# Shaping a minibinder for molybdenum cofactor guanylyltransferase

How does a small helical protein grip a surface where greasy side chains sit among acidic groups and exposed backbone? Covering the greasy parts releases water, but any polar group buried along the way needs a new hydrogen-bonding partner. That is the problem posed by this site on molybdenum cofactor guanylyltransferase from Chitinophagaceae.

The target sequence, which may be one domain of the protein: MQNLLGVILCGGESKRMGTDKGLIQQDGKTWAQIVANKIPALGLPVVISINDRQVEDYGRIFSSDHLVVDNVDINGPLRGLLTVHQSFPQSDILLLACDLIDMDTDTIQNLISVAKADENYEFYVYENHGLAEPFCAIYTSKGLKSVYDKALQHGLTQNSFQSVLANGKTKRIVLNNPDPFRNYNTMPGHHKF

The starting binder, 63 residues long: SMTAFEKNIDNLRTQLERHGLGDRFPTLLSEARRSSSGDPFQLWRALKREVFRAVREARRRRR

Here is the predicted structure of the unmutated complex.
Amino acid sequence: MQNLLGVILCGGESKRMGTDKGLIQQDGKTWAQIVANKIPALGLPVVISINDRQVEDYGRIFSSDHLVVDNVDINGPLRGLLTVHQSFPQSDILLLACDLIDMDTDTIQNLISVAKADENYEFYVYENHGLAEPFCAIYTSKGLKSVYDKALQHGLTQNSFQSVLANGKTKRIVLNNPDPFRNYNTMPGHHKF
Amino acid sequence: SMTAFEKNIDNLRTQLERHGLGDRFPTLLSEARRSSSGDPFQLWRALKREVFRAVREARRRRR
Repeated sequence: MQNLLGVILCGGESKRMGTDKGLIQQDGKTWAQIVANKIPALGLPVVISINDRQVEDYGRIFSSDHLVVDNVDINGPLRGLLTVHQSFPQSDILLLACDLIDMDTDTIQNLISVAKADENYEFYVYENHGLAEPFCAIYTSKGLKSVYDKALQHGLTQNSFQSVLANGKTKRIVLNNPDPFRNYNTMPGHHKF
Repeated sequence: SMTAFEKNIDNLRTQLERHGLGDRFPTLLSEARRSSSGDPFQLWRALKREVFRAVREARRRRR
């Protein structure tokens, strides 16, 4: 792994649920802050990927030195990831969605260890019941360059995370405990089953 | 070396260069700075507007 950069994906959310998920407060911190704070614990630099509608709100939370704003020439769900790749083309990316507030450093560290042990892959993801988990995953600079060049040439022909992972050389790690990947669809602070 | 804010600005310079307009960047940046009063994201929005306007004008003239 070279120049591994932590990226908290907060942009691209257009669904209205009262607030932007990254801005939901829990115990005096936003969800974006909770997730972002997991990255320095791993000894990695971090940036926050946002869209241009989010700059005022996220500018109150994070220094502009950490905020990467989406490029308007790149549309679709990959916009934030490819914007960070364009900004830091020499970095491999550890991507975390801003709503993975239960994610733990052991799960992330295992992902990093797998990627360091076998560098022959473009992407490294957990897989739960045959489905990739794209929002706690490693996207190498080399893998992203291929995706980015195709997006510039043909528009967004690979326009989903799942299609990128299916079309690229992807290492899949079987997920034994899904709890770190818990996704909150409703009120903050609780997950109902 | 560059901060994420500096990268945001540099991404707009790269857009100009793709269209052969890289020499316009210092002027467009200076104009955007005057209109943004030092606010980082107001600067970025002002610069983005001017960069895309210049690119559209250049495309039209090629026709």

Every structure and outcome here comes from computer prediction, and no binding has been measured.

The binder meets the target mainly through its first and third helices. Each variant is built on the best design so far and compared with it, and its substitutions carry forward only if it does better.

1. Are A4I and K48I predicted to make the binder stickier? Binder A4 hydrogen-bonds backbone to backbone with target D65 and rests against H66 and L67, while binder K48 forms a salt bridge with target D52. Result: No, it is predicted to be less sticky. The model cannot place the variant with confidence. Isoleucine may crowd the backbone contact at position 4, and it cannot pair with an acid at position 48.

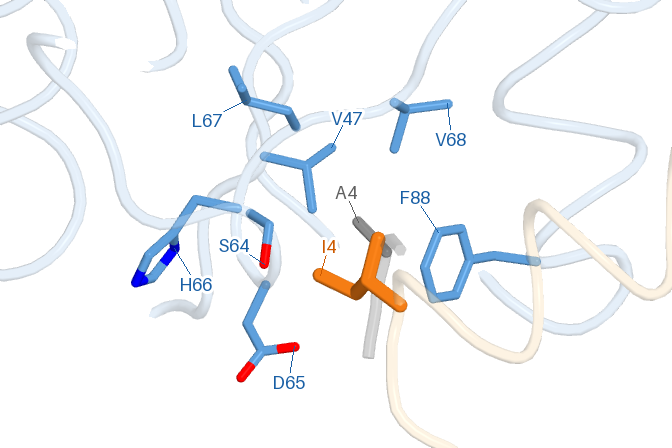
A4I near target D65, H66 and L67, with the old side chain in gray, the new one in orange and target residues in blue. Dashes in these pictures mark polar contacts in a single prediction; some don't hold up in repeat predictions, and the text doesn't count them.

2. Do N11L and R18Y improve the modelled fit? Binder N11 hydrogen-bonds to target S87, and binder R18 has no lasting contact. Result: No, predicted binding worsens. No reliable binding arrangement emerges. Leucine is close to asparagine in size but lacks its amide, so a lost hydrogen bond is a plausible cause, though the tyrosine may contribute.

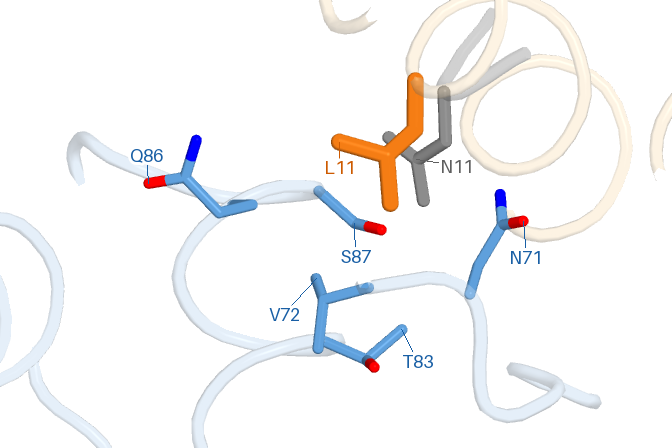
N11L beside target T83, Q86 and S87.

3. Are K7N and T14N expected to increase affinity? Binder K7 lies against target S87 and F88 and hydrogen-bonds to the S87 backbone. Binder T14 has no regular partner. Result: No; little change is expected, and the starting design stays. N7 keeps only the packing against target S87, and N14 finds nothing to hold. This suggests that the lysine's hydrogen bond is dispensable.

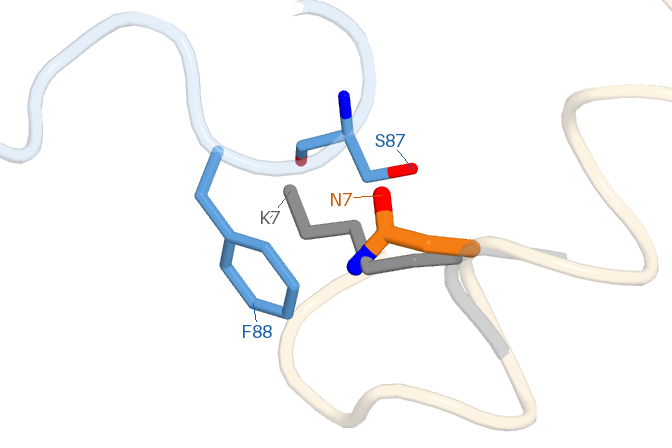
K7N beside target S87 and F88.

4. Do K7R and K48R sacrifice predicted binding strength? These binder lysines engage target S87 and F88 from position 7, and target D52 from position 48. Result: Yes, predicted strength is sacrificed. The variant's placement becomes uncertain. Arginine keeps the positive charge, but its broad, flat tip may fit poorly at one or both sites.

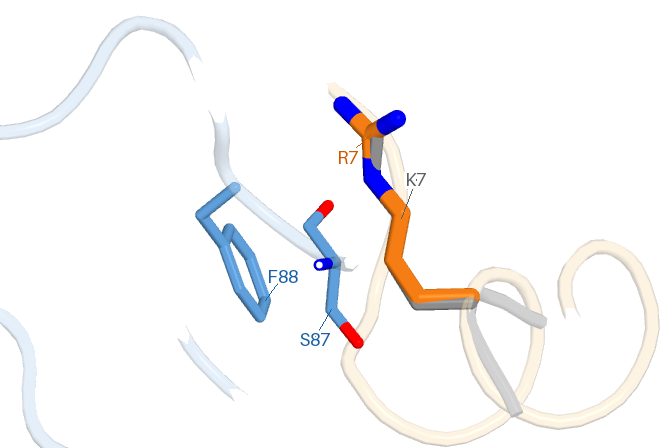
K7R with target S87 and F88.

5. Were the binder to carry S1M, how would it fare? Binder S1 sits at the tip of the opening loop, with no steady hold on the target. Result: Likely better, so S1M is kept. The methionine makes no steady contact either, leaving the gain unexplained by the interface.

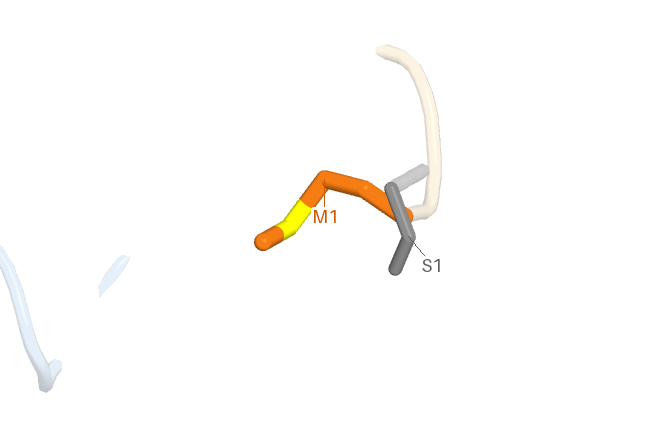
S1M, with no target residue near enough to be drawn.

6. Are K7A and N8V predicted to make the binder stickier? Binder K7 contacts target S87 and F88. Binder N8, in the first helix, hydrogen-bonds to the backbone of target L67 and V69 and nestles against V69. Result: No, it is predicted to be far less sticky. No dependable complex forms in the model. Since position 7 has already tolerated a shorter residue, suspicion falls on valine, whose side chain cannot hydrogen-bond to the target's strand.

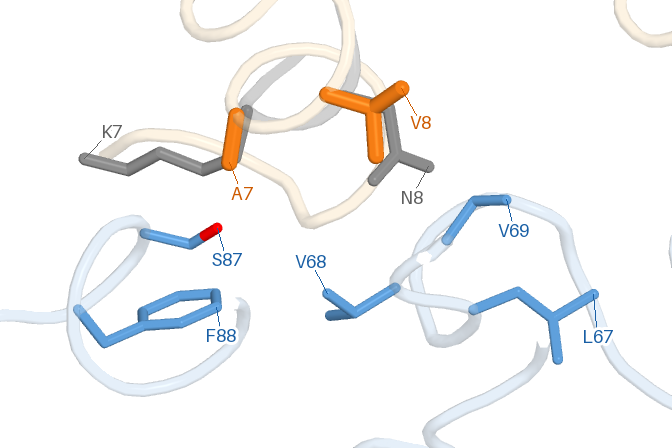
N8V and K7A, laid onto the earlier design's pose, near target L67, V69, S87 and F88.

7. Do N8D and F41Q improve the modelled fit? Binder N8 bonds to the backbone of target L67 and V69, while binder F41, in the third helix, covers target V55, S64 and L67. Result: No, predicted binding worsens sharply. The model settles on no clear position. Aspartate has asparagine's shape but cannot donate a hydrogen bond, and glutamine is a poor cover for a greasy patch. Either could be responsible.

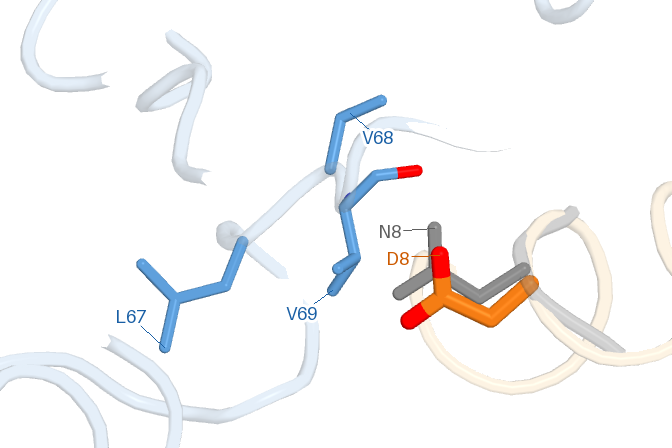
N8D, laid onto the earlier design's pose, beside target L67, V68 and V69.

8. Are M2P and Q15K expected to increase affinity? Binder M2 only grazes target F88, and binder Q15 just brushes target N71. Result: Yes, an increase is expected, and both are kept. P2 still only grazes F88, but K15 lies against target V72 and forms a salt bridge with D73. Binder R18 also pairs with D73, while binder A4 gains target V68 and binder P40 gains target S64. Charge pairing is an appealing explanation, although proline may help by stiffening the loop.

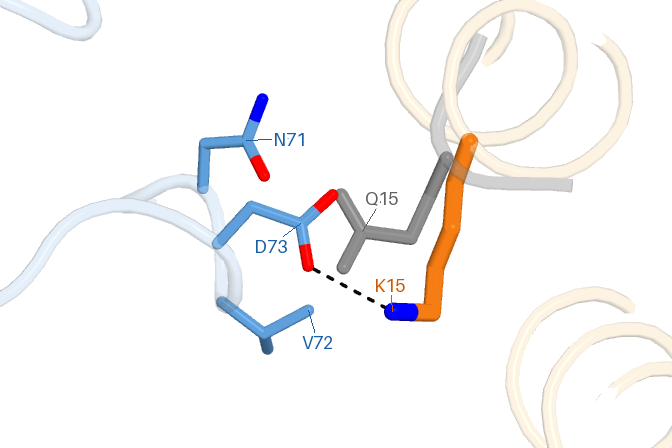
Q15K near target N71, V72 and D73.

9. Do A4L and F52M sacrifice predicted binding strength? Binder A4 is surrounded by target D65, H66, L67 and V68, and binder F52 leans on target V72. Result: Yes, a great deal of predicted strength is lost. The variant cannot be confidently positioned. As with isoleucine, a larger side chain at position 4 may push the helix away, but losing the ring at position 52 could also matter.

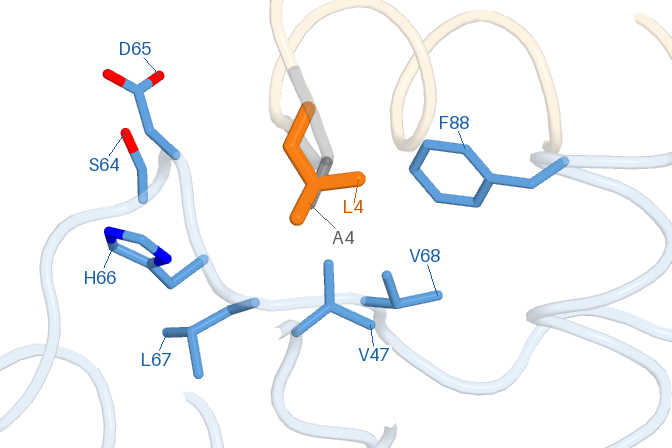
A4L among target D65, H66, L67 and V68.

10. Were the binder to carry F5H and T14I, how would it fare? Binder F5 touches target S64 and shares a backbone hydrogen bond with it, while binder T14 remains unengaged. Result: Likely better, and both carry forward. H5 preserves the S64 contacts, and I14 packs against target Q86. Binder N11 gains a hydrogen bond to Q86, binder M1 reaches target L5, and binder R18 meets target L152, though binder K15 and F52 let go of target V72. Isoleucine may supply packing that threonine and asparagine do not, but its effect cannot be separated from the histidine's.

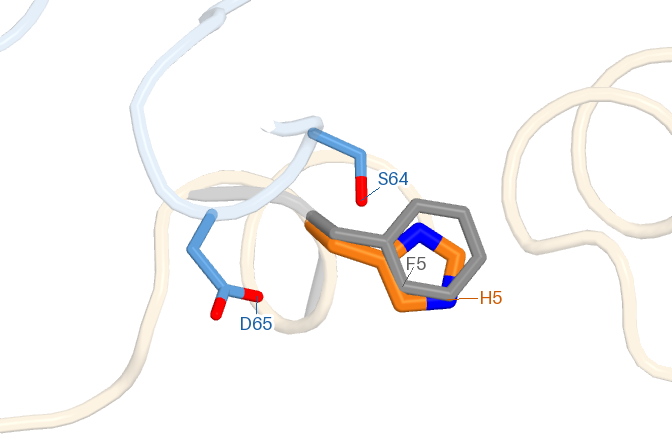
F5H beside target S64 and D65.

11. Are K15Y and F41R predicted to make the binder stickier? Binder K15 pairs with target D73, and binder F41 sits on target V55, S64 and L67. Result: No, it is predicted to be much less sticky. Y15 lies against target V72 and D73 without a salt bridge. R41 touches target V55 and G59 and bonds to the E56 backbone, but leaves S64 and L67. Binder F52 regains target V72, while binder M1 and I14 lose target L5 and Q86. The new contacts apparently cannot replace a charge pair and a well-seated aromatic ring.

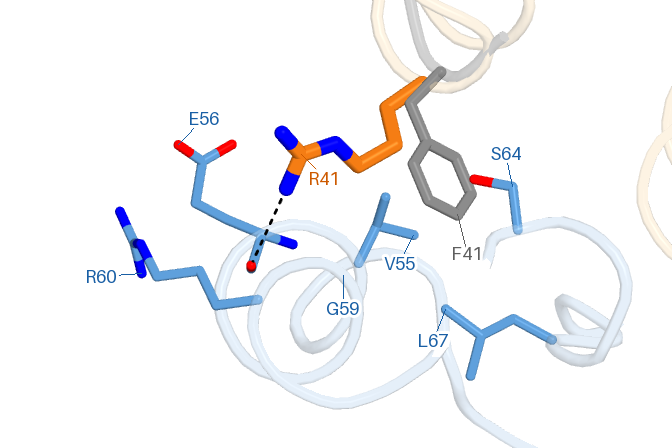
F41R near target V55, E56, G59, S64 and L67.

12. Do M1F and N8W improve the modelled fit? Binder M1 now touches target L5, P45 and F88, and binder N8 holds the backbone of target L67 and V69. Result: No, predicted binding is far worse. The model offers no trustworthy arrangement. Tryptophan is probably too large to reproduce asparagine's close approach to the strand, though the phenylalanine may share the blame.

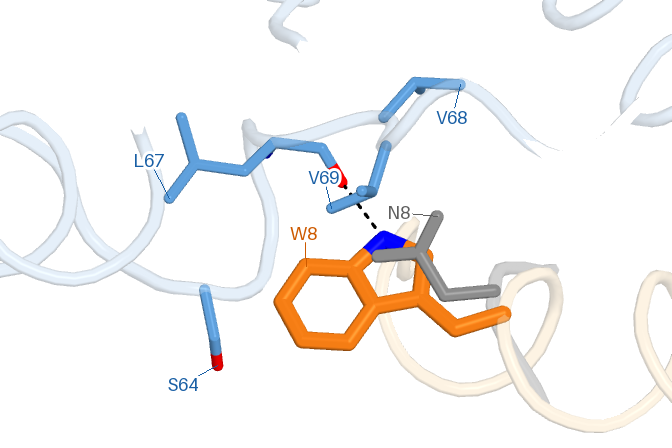
N8W near target S64, L67, V68 and V69.

13. Are K7E and R45P expected to increase affinity? Binder K7 contacts target S87 and F88, and binder R45 forms a salt bridge with target E56. Result: No; a large decrease is expected. E7 keeps the packing without the hydrogen bond, and P45 makes no lasting contact. Binder F41 shifts from target V55 to G59, binder N8 gains target V68, and binder M1 loses target L5. Proline removes a salt bridge and probably distorts the third helix, making it the likelier cause, although the charge reversal may also hurt.

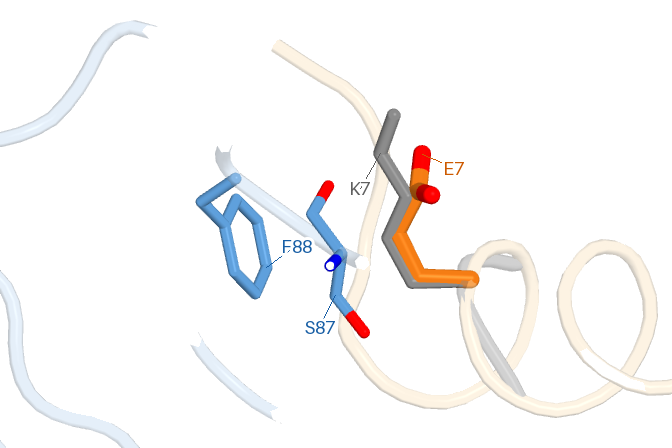
K7E against target S87 and F88.

14. Do M1L and R18K sacrifice predicted binding strength? Binder M1 rests on target L5, P45 and F88. Binder R18 hydrogen-bonds to target Y148 and lies against L152. Result: Yes, predicted strength falls. L1 loses its contacts, and K18 keeps the bond to Y148 but no longer touches L152. Both swaps look conservative, yet each shortens a side chain whose reach may be useful.

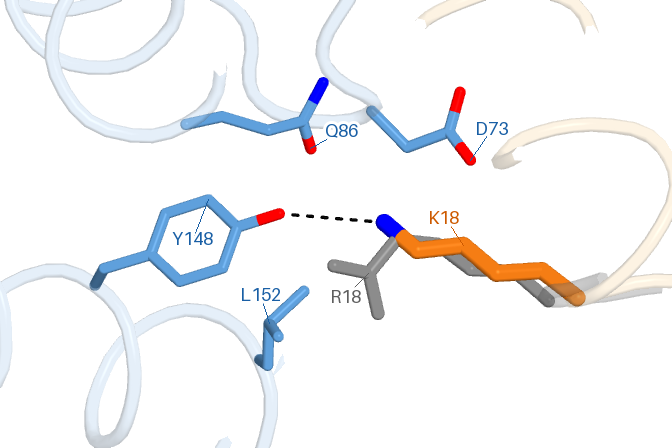
R18K near target D73, Q86, Y148 and L152.

15. Were the binder to carry N8R and R18N, how would it fare? Binder N8 bonds to the backbone of target L67 and V69, and binder R18 reaches target Y148 and L152. Result: Likely far worse. The binder's position is left in doubt. Arginine may be too long for position 8, and asparagine too short for position 18.

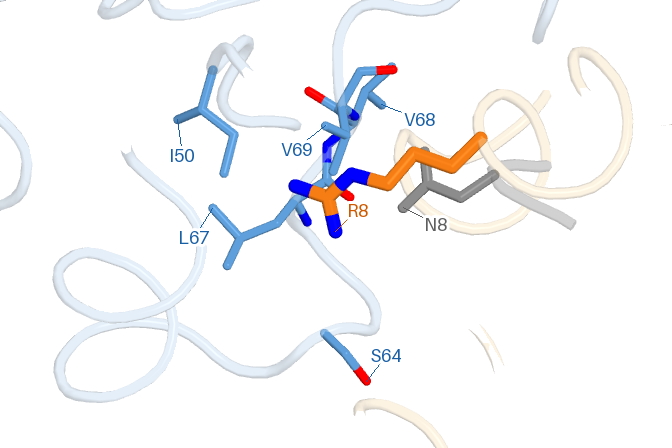
N8R, laid onto the earlier design's pose, near target L67, V68 and V69.

16. Is A4Q predicted to make the binder stickier? Binder A4 bonds to the backbone of target D65 and sits against H66, L67 and V68. Result: No, it is predicted to be far less sticky. Again no confident complex emerges, and here a single substitution is responsible. Together with the isoleucine and leucine variants, this suggests that position 4 has little room for a larger side chain, polar or greasy.

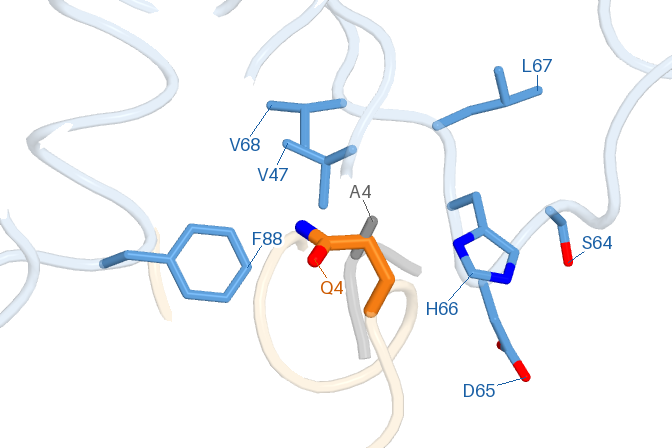
A4Q among target D65, H66, L67 and V68.

17. Do K7A and R62A improve the modelled fit? Binder K7 lies against target S87 and F88 and bonds to the S87 backbone. Binder R62, near the chain's end, has no steady partner. Result: Yes, predicted binding improves, and both are kept. A7 retains the packing without the hydrogen bond, and A62 stays unengaged. Binder P2 settles against target F88, and binder A4 against target D65. Alanine may allow a closer approach, though R62A could contribute. Its tolerance here also points to N8V as the problem in variant 6.

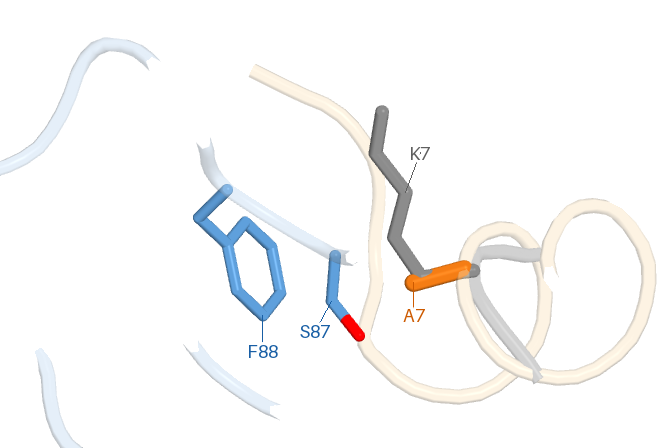
K7A next to target S87 and F88.

The best design overall carries S1M, M2P, F5H, K7A, T14I, Q15K and R62A. It is predicted to bind far better than the starting design, with a confidently modelled interface.

Its sequence: MPTAHEANIDNLRIKLERHGLGDRFPTLLSEARRSSSGDPFQLWRALKREVFRAVREARRRAR

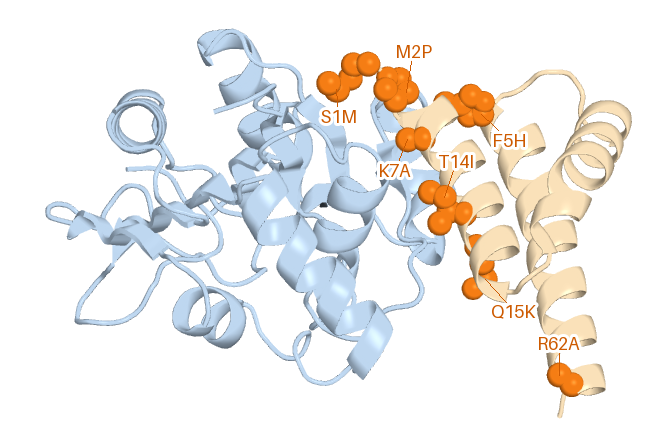
The final complex, with the target in pale blue, the binder in pale orange and side chains that differ from the start as orange spheres.

So what does this target want? The predictions favor a first helix held close to the target's S64 to V69 segment. Binder positions 4 and 5 make backbone hydrogen bonds there, with a small alanine at 4, and N8 offers a compact amide to the exposed strand. Every variant replacing N8 fares far worse, though each includes a second substitution.

Further along, the predictions favor alanine at binder position 7 against target S87 and F88, asparagine at 11 to hydrogen-bond with target Q86 and S87, and isoleucine at 14 for packing. Lysine at 15 pairs with target D73, which binder H19 also hydrogen-bonds, and a long arginine at 18 reaches target L152. In the opening loop, binder M1 and P2 rest on target F88. From the third helix, binder F41 and W44 cover the greasy patch of target V55, L67 and V69, while binder K48 pairs with target D52.

The clearest thing to avoid is bulk at binder position 4. With less certainty, because these substitutions come in pairs, the predictions also argue against replacing N8, N11 or K48, putting a polar or charged residue at 41, shortening R18, or placing proline within the third helix.